The target is a 2'-5' RNA ligase from Sphingomonas. Its sequence: MPIHGHRLFYALRPAPLARNLIGVQRDQLGLADALVGNDRLHMTLAITEDFGHRPYAEAKQLIAIGEQVAAAPVPVTLDRVSAGGDSIALRPARKIDTLAELGRQLQRGLAAAALLRRGWEFHPHVTLLYRKGRPFTRRIEPIGWDATDFVLIHSILGAHRHIELGRWPLIDRQGSFGF

The starting binder was a nanobody, numbered here sequentially along its chain: QVQLQESGGGLVQAGGSLRLSCAASERTDDLDAVGWFRQGPGKEREFAAAIIWIVGTTYYADSVKGRFTISRDNDKNTVYLQMNSLKPDDTAVYYCAARTSGSIDALSDPSAYDYWGQGTQVTVSS

The target site comprised a helix bearing Y56, A59, K60 and I63, the adjoining loop residues R54 and P55, and strand residues D149, H154, I156 and R161 through R167. All structures and changes in binding described here were predicted, and none was measured. Each design added binder replacements to the incumbent, the best design up to that point.

## Design 1: D29W and I54M

The binder with D29W and I54M was predicted to outbind the starting nanobody, and it became the incumbent. In CDR1, W29 simply kept the backbone hydrogen bond to target R54. In CDR2, M54 retained isoleucine's packing against target P55, Y56 and L165 and also reached A59 and H154, while binder S103 settled against target E164. The longer, flexible methionine plausibly filled this largely nonpolar patch better, though neither replacement was tested alone.

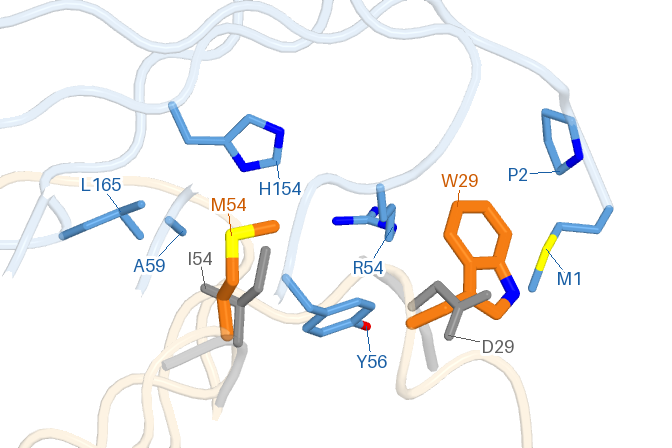
I54M and D29W near target R54, Y56, A59, H154 and L165, with old side chains gray, new ones orange and target residues blue. Here and below, any dashes link polar atoms that lie close in one sampled model; the text follows the consensus of the predictions, so the two can differ.

## Design 2: I104R and D105V

I'd call I104R with D105V a heavy loser for predicted binding. In the incumbent's CDR3, I104 had packed against target E164, G166 and R167, and D105 had formed a salt bridge with R167. The variant could not be placed reliably on the target. Trading that acid away while adding a positive charge beside R167 was a likely cause.

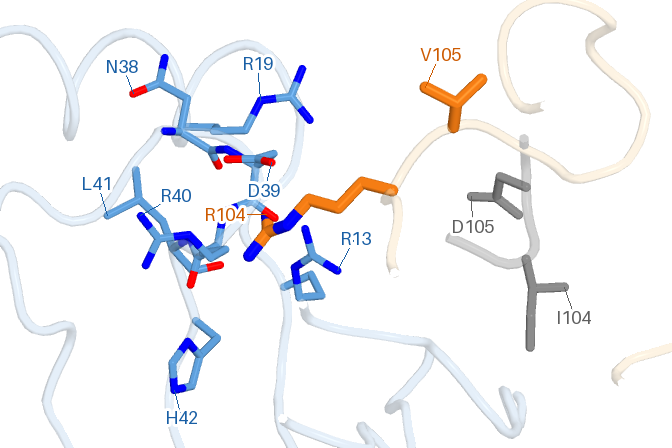
I104R and D105V, with the variant laid onto the earlier pose and target R13, D39, R40 and H42 drawn.

## Design 3: D32Y and G102I

Owing to D32Y and G102I, the modelled complex weakened sharply. D32 in CDR1 had rested on target I163, and G102 in CDR3 had hydrogen-bonded backbone to backbone with target E164. No dependable binding arrangement emerged, so I can only suspect that the bulkier side chains crowded this close approach to the strand.

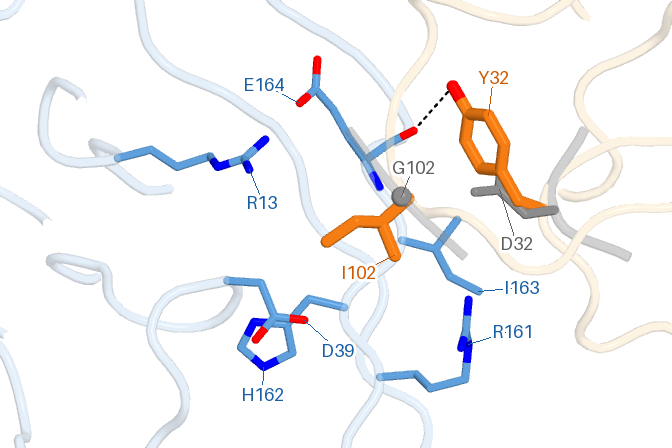
G102I and D32Y, shown with target R161, H162, I163 and E164.

## Design 4: W29E, I52R and T100S

Once W29E, I52R and T100S were made, the predicted interaction was severely undermined. W29 and CDR3's T100 had made backbone hydrogen bonds to target R54 and R161 respectively, while I52 in CDR2 had grazed E164 and L165. A charged arginine beside that leucine may have been costly, but the variant's position was too uncertain to assign blame.

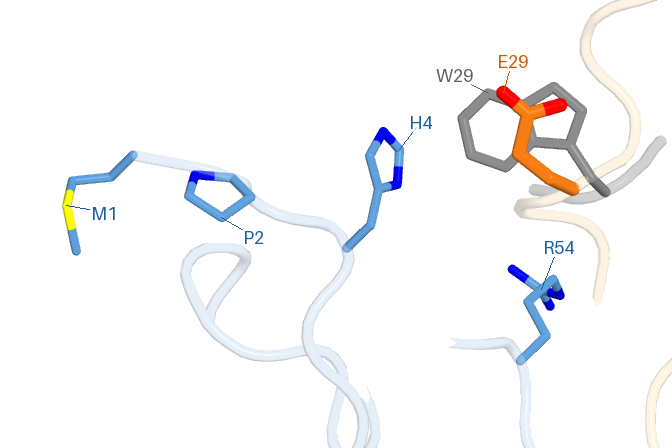
W29E, shown with target M1, P2, H4 and R54.

## Design 5: M54H and G102Q

Compared with the incumbent, the binder carrying M54H and G102Q showed a large loss of predicted affinity. Its new contacts could not be established. The rigid, polar histidine may have fitted poorly where methionine had spread between target Y56 and L165, and glutamine may have disturbed glycine's backbone bond to E164.

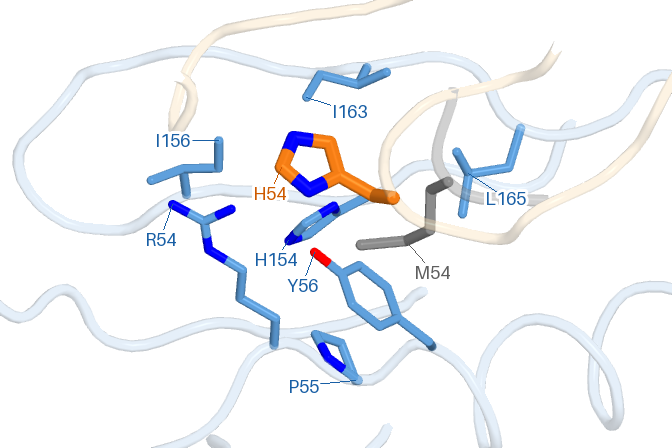
M54H, shown with target P55, Y56, H154 and L165.

## Design 6: T100W and I104D

The binder with T100W and I104D was predicted to fall far short of the incumbent. T100 had bonded to target R161 through the backbone, whereas I104 had supplied side-chain packing along the strand. No trustworthy complex was obtained. Aspartate would offer less nonpolar surface and put a negative charge beside target E164, although tryptophan's bulk could also have mattered.

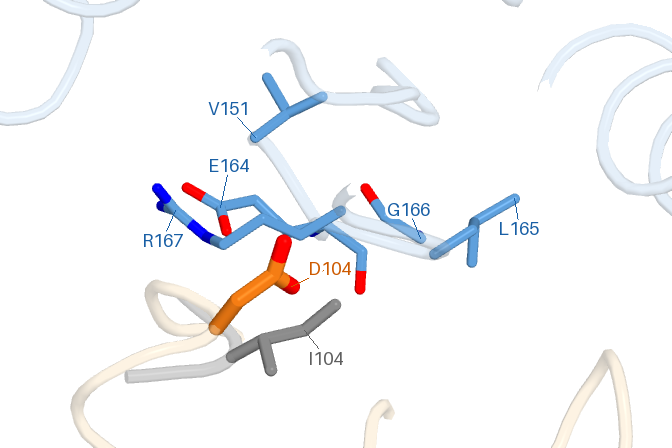
I104D, with the variant laid onto the earlier pose near target E164, L165, G166 and R167.

## Design 7: V55L and T100Y

I'd call V55L with T100Y roughly neutral for predicted binding, and the incumbent stayed. In CDR2, L55 kept valine's packing on target I63 and L165, but both it and M54 lost touch with A59. Y100 kept the backbone bond to target R161 and added packing against it. These changes may have offset each other. Position 100 could accommodate a ring, which pointed suspicion in design 6 toward I104D.

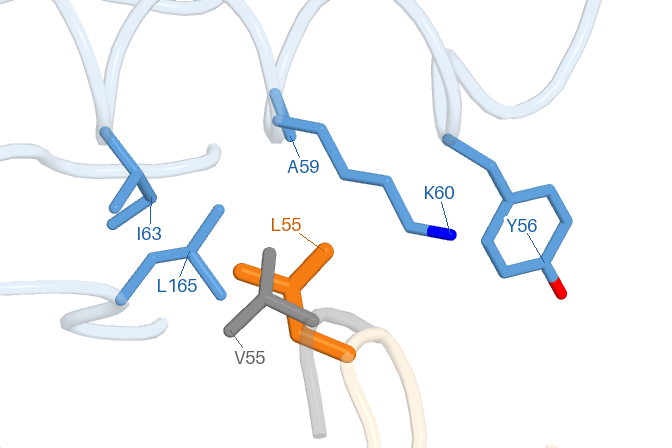
V55L, shown with target A59, K60, I63 and L165.

## Design 8: D32Q, T100I and G102S

Owing to D32Q, T100I and G102S, the modelled complex strengthened, and this design became the incumbent. Q32 still packed on target I163 and added a hydrogen bond to the backbone of E164, which glutamine's amide can donate and aspartate normally cannot. I100 and S102 gave up their predecessors' backbone bonds and only brushed the strand.

Elsewhere, binder S103 exchanged packing on target E164 for a hydrogen bond to R167, binder N74 met target Y56, and M54 lost contact with A59. The new hydrogen bonds may have outweighed the losses, but no single replacement could be credited.

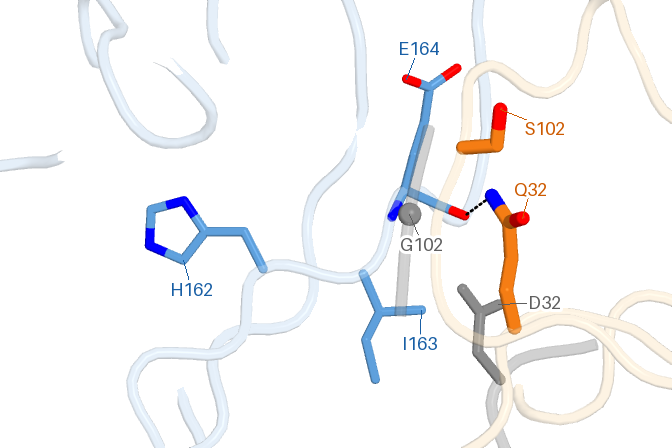
G102S and D32Q beside target H162, I163 and E164.

## Design 9: W29D and S102G

Once W29D and S102G were made, the predicted interaction was strengthened, giving a new incumbent. Both restored starting residues. D29 kept the backbone bond to target R54, packed against it, and added a salt bridge to it and a hydrogen bond to Y56. G102, like serine, made only glancing contact with E164.

Binder D30 also paired with target R54 and M54 regained A59, while N74 left Y56. Acids around the arginine offered the likeliest explanation. D29 had lacked these extra contacts in the starting nanobody, so they seemed to depend on the other replacements.

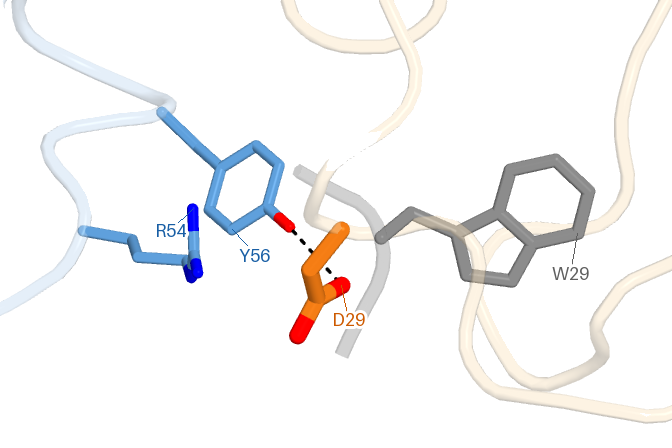
W29D beside target R54 and Y56.

## Design 10: D29T, M54V and S103G

Relative to the incumbent, the binder carrying D29T, M54V and S103G showed a loss of predicted affinity. T29 lost the contacts with target R54, retaining a backbone bond to Y56. The short V54 packed only on Y56, and G103 had no hydroxyl to bond with R167. Binder D30 gained packing on target I156, and like-charge encounters eased (binder R72 with target K60, binder D105 with target D149), but apparently this did not compensate.

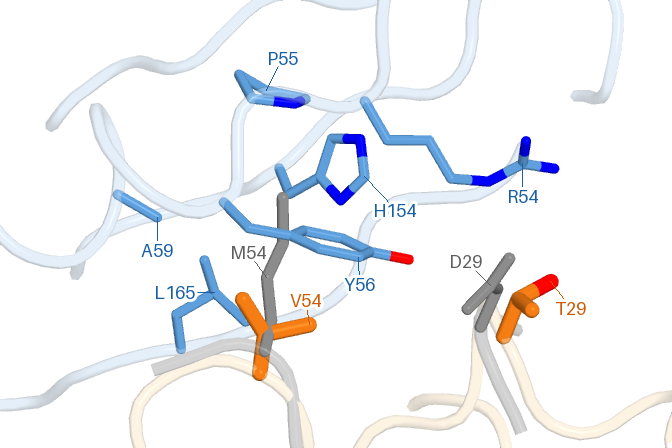
M54V and D29T, shown with target R54, Y56, H154 and L165.

## Design 11: D30R, I100E and I104N

The binder with D30R, I100E and I104N was predicted to underperform the incumbent by a wide margin. Backbone bonds survived from positions 30 and 100 to target R161, and from 104 to E164. However, R30 forfeited the salt bridge to target R54, polar N104 lost isoleucine's packing on L165 and G166, and D29 lost its bond to Y56. Backbone bonds alone seemed insufficient to sustain the interface.

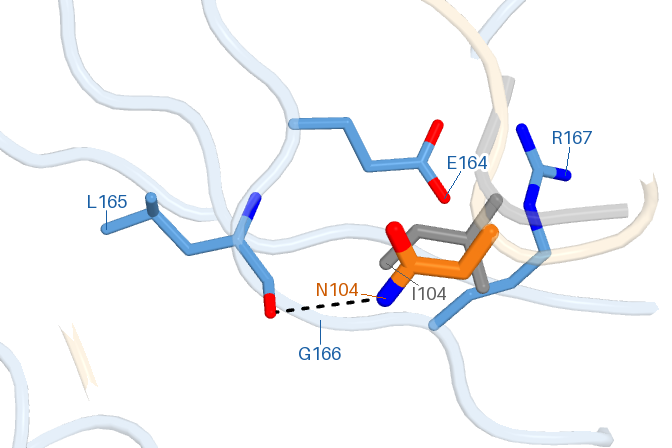
I104N beside target E164, L165, G166 and R167.

## Design 12: M54S and I104Y

I'd call M54S with I104Y a major loser for predicted binding. Both original side chains had packed on target L165, and the variant found no convincing placement. Serine was probably too small and polar to cover methionine's patch, and tyrosine may have been too large to lie against the strand at G166.

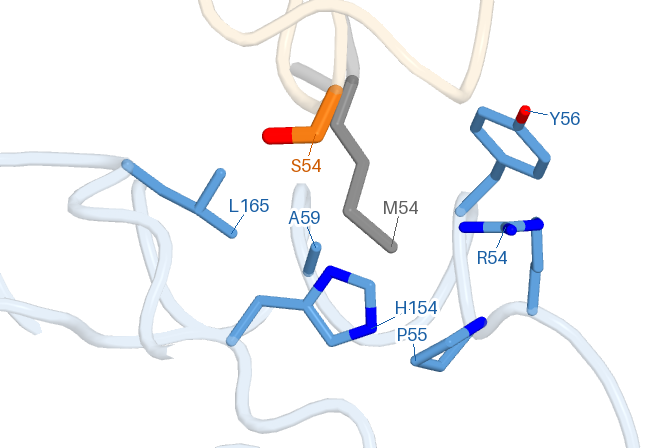
M54S, with the variant laid onto the earlier pose near target P55, Y56, A59, H154 and L165.

## Design 13: Q32E and M54I

Owing to Q32E and M54I, the modelled complex weakened greatly. E32 still packed on target I163 but lost the bond to the E164 backbone, as expected when a carboxylate replaces an amide donor. I54 touched Y56 and L165 but missed P55, A59 and H154. New packing of binder I100 on target R161 did not rescue the design.

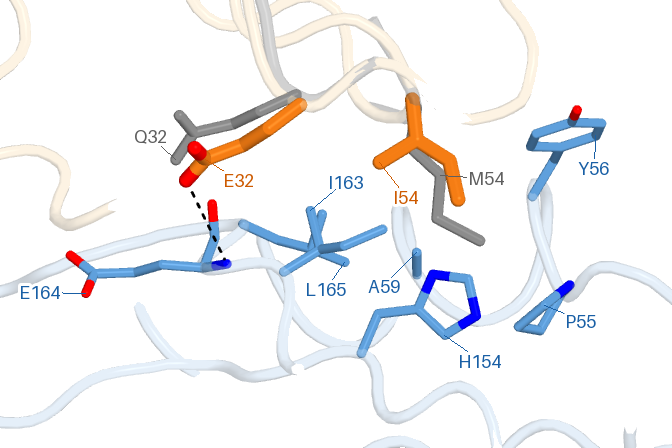
M54I and Q32E, shown with target Y56, H154, I163, E164 and L165.

## Design 14: D30E, M54Q and D105V

Once D30E, M54Q and D105V were made, the predicted interaction was badly undermined. E30 kept the backbone bond to target R161 but, despite its charge, lost the salt bridge to R54. Q54 hydrogen-bonded to H154 yet packed only on Y56 and L165. V105 made no lasting contact, giving up the salt bridge to R167, and D29 lost its bond to Y56. The new polar contact and relief of like-charge crowding seemed poor compensation.

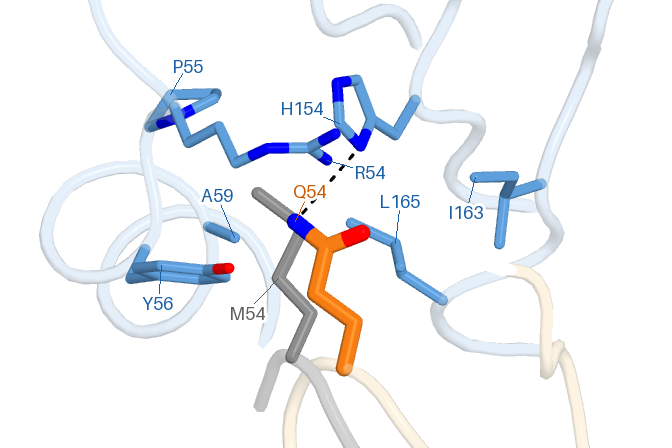
M54Q, shown with target P55, Y56, A59, H154 and L165.

## Design 15: D29E and M54I

Against the incumbent, the binder carrying D29E and M54I showed reduced predicted affinity. E29 merely packed on target R54, losing the salt bridge and the hydrogen bonds to R54 and Y56, which suggested that aspartate's length mattered alongside its charge. I54 again reached only Y56 and L165. The steeper fall in design 13, which shared M54I, implied that Q32E cost more than D29E.

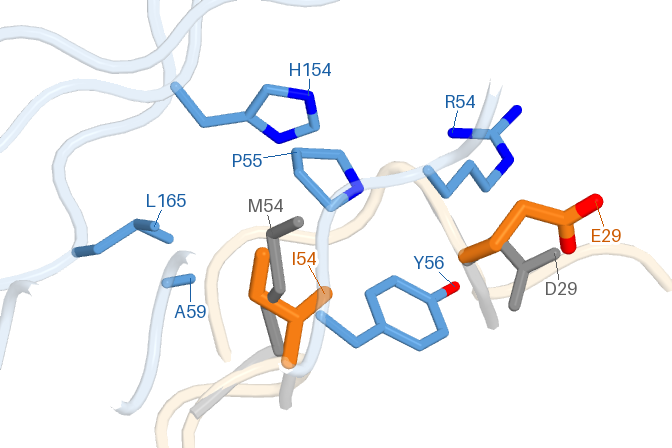
M54I and D29E, shown with target R54, Y56, H154 and L165.

## Design 16: Q32F, I104G and D105N

The binder with Q32F, I104G and D105N was predicted to bind far more weakly than the incumbent, and its location on the target remained uncertain. The replacements removed the amide that had bonded to target E164, the side chain that had packed along E164 to G166, and the charge that had paired with R167. Any of these losses could have contributed.

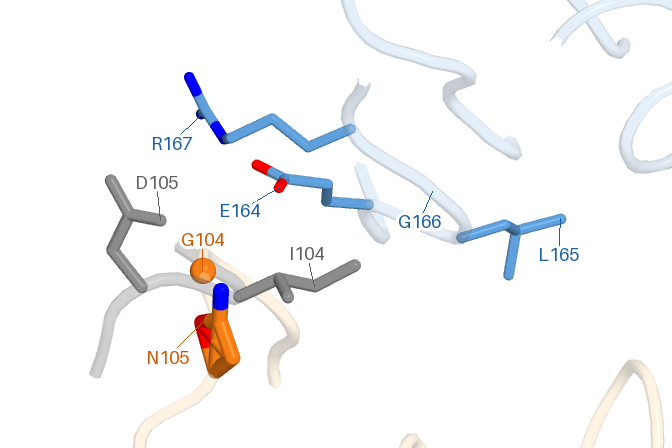
I104G and D105N beside target E164, L165, G166 and R167.

## The best design and the target's preferences

Design 9 was the best overall. It differed from the starting nanobody by D32Q, I54M and T100I, and was predicted to bind far better, with a confidently modelled interface.

Its sequence: QVQLQESGGGLVQAGGSLRLSCAASERTDDLQAVGWFRQGPGKEREFAAAIIWMVGTTYYADSVKGRFTISRDNDKNTVYLQMNSLKPDDTAVYYCAARISGSIDALSDPSAYDYWGQGTQVTVSS

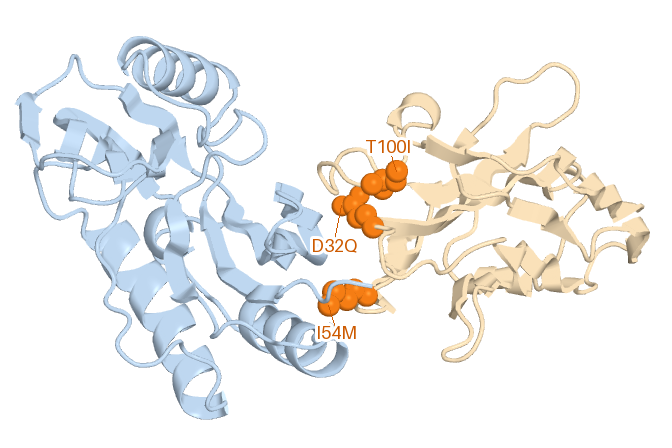
The whole final complex, with the target pale blue, the binder pale orange and side chains that differ from the start as orange spheres.

Because replacements always came in groups, preferences at single positions remain inferences. The predictions favored aspartates at binder positions 29 and 30 facing target R54, and a long, flexible nonpolar side chain at binder 54 spanning P55, Y56, A59, H154 and L165, with V55 packing alongside. Along the target strand, they favored an amide donor at 32 for the E164 backbone, isoleucine at 104 against E164 through G166, and S103 and D105 for R167. Position 100, which bonded mainly through the backbone, accepted threonine, tyrosine or isoleucine.

The predictions argued against lengthening the acids at 29 and 30, placing an acid or aromatic ring at 32, using short, branched or polar residues at 54, and going larger than serine at 102. Every design that replaced I104 or removed the charge of D105 fared far worse, so I would preserve both.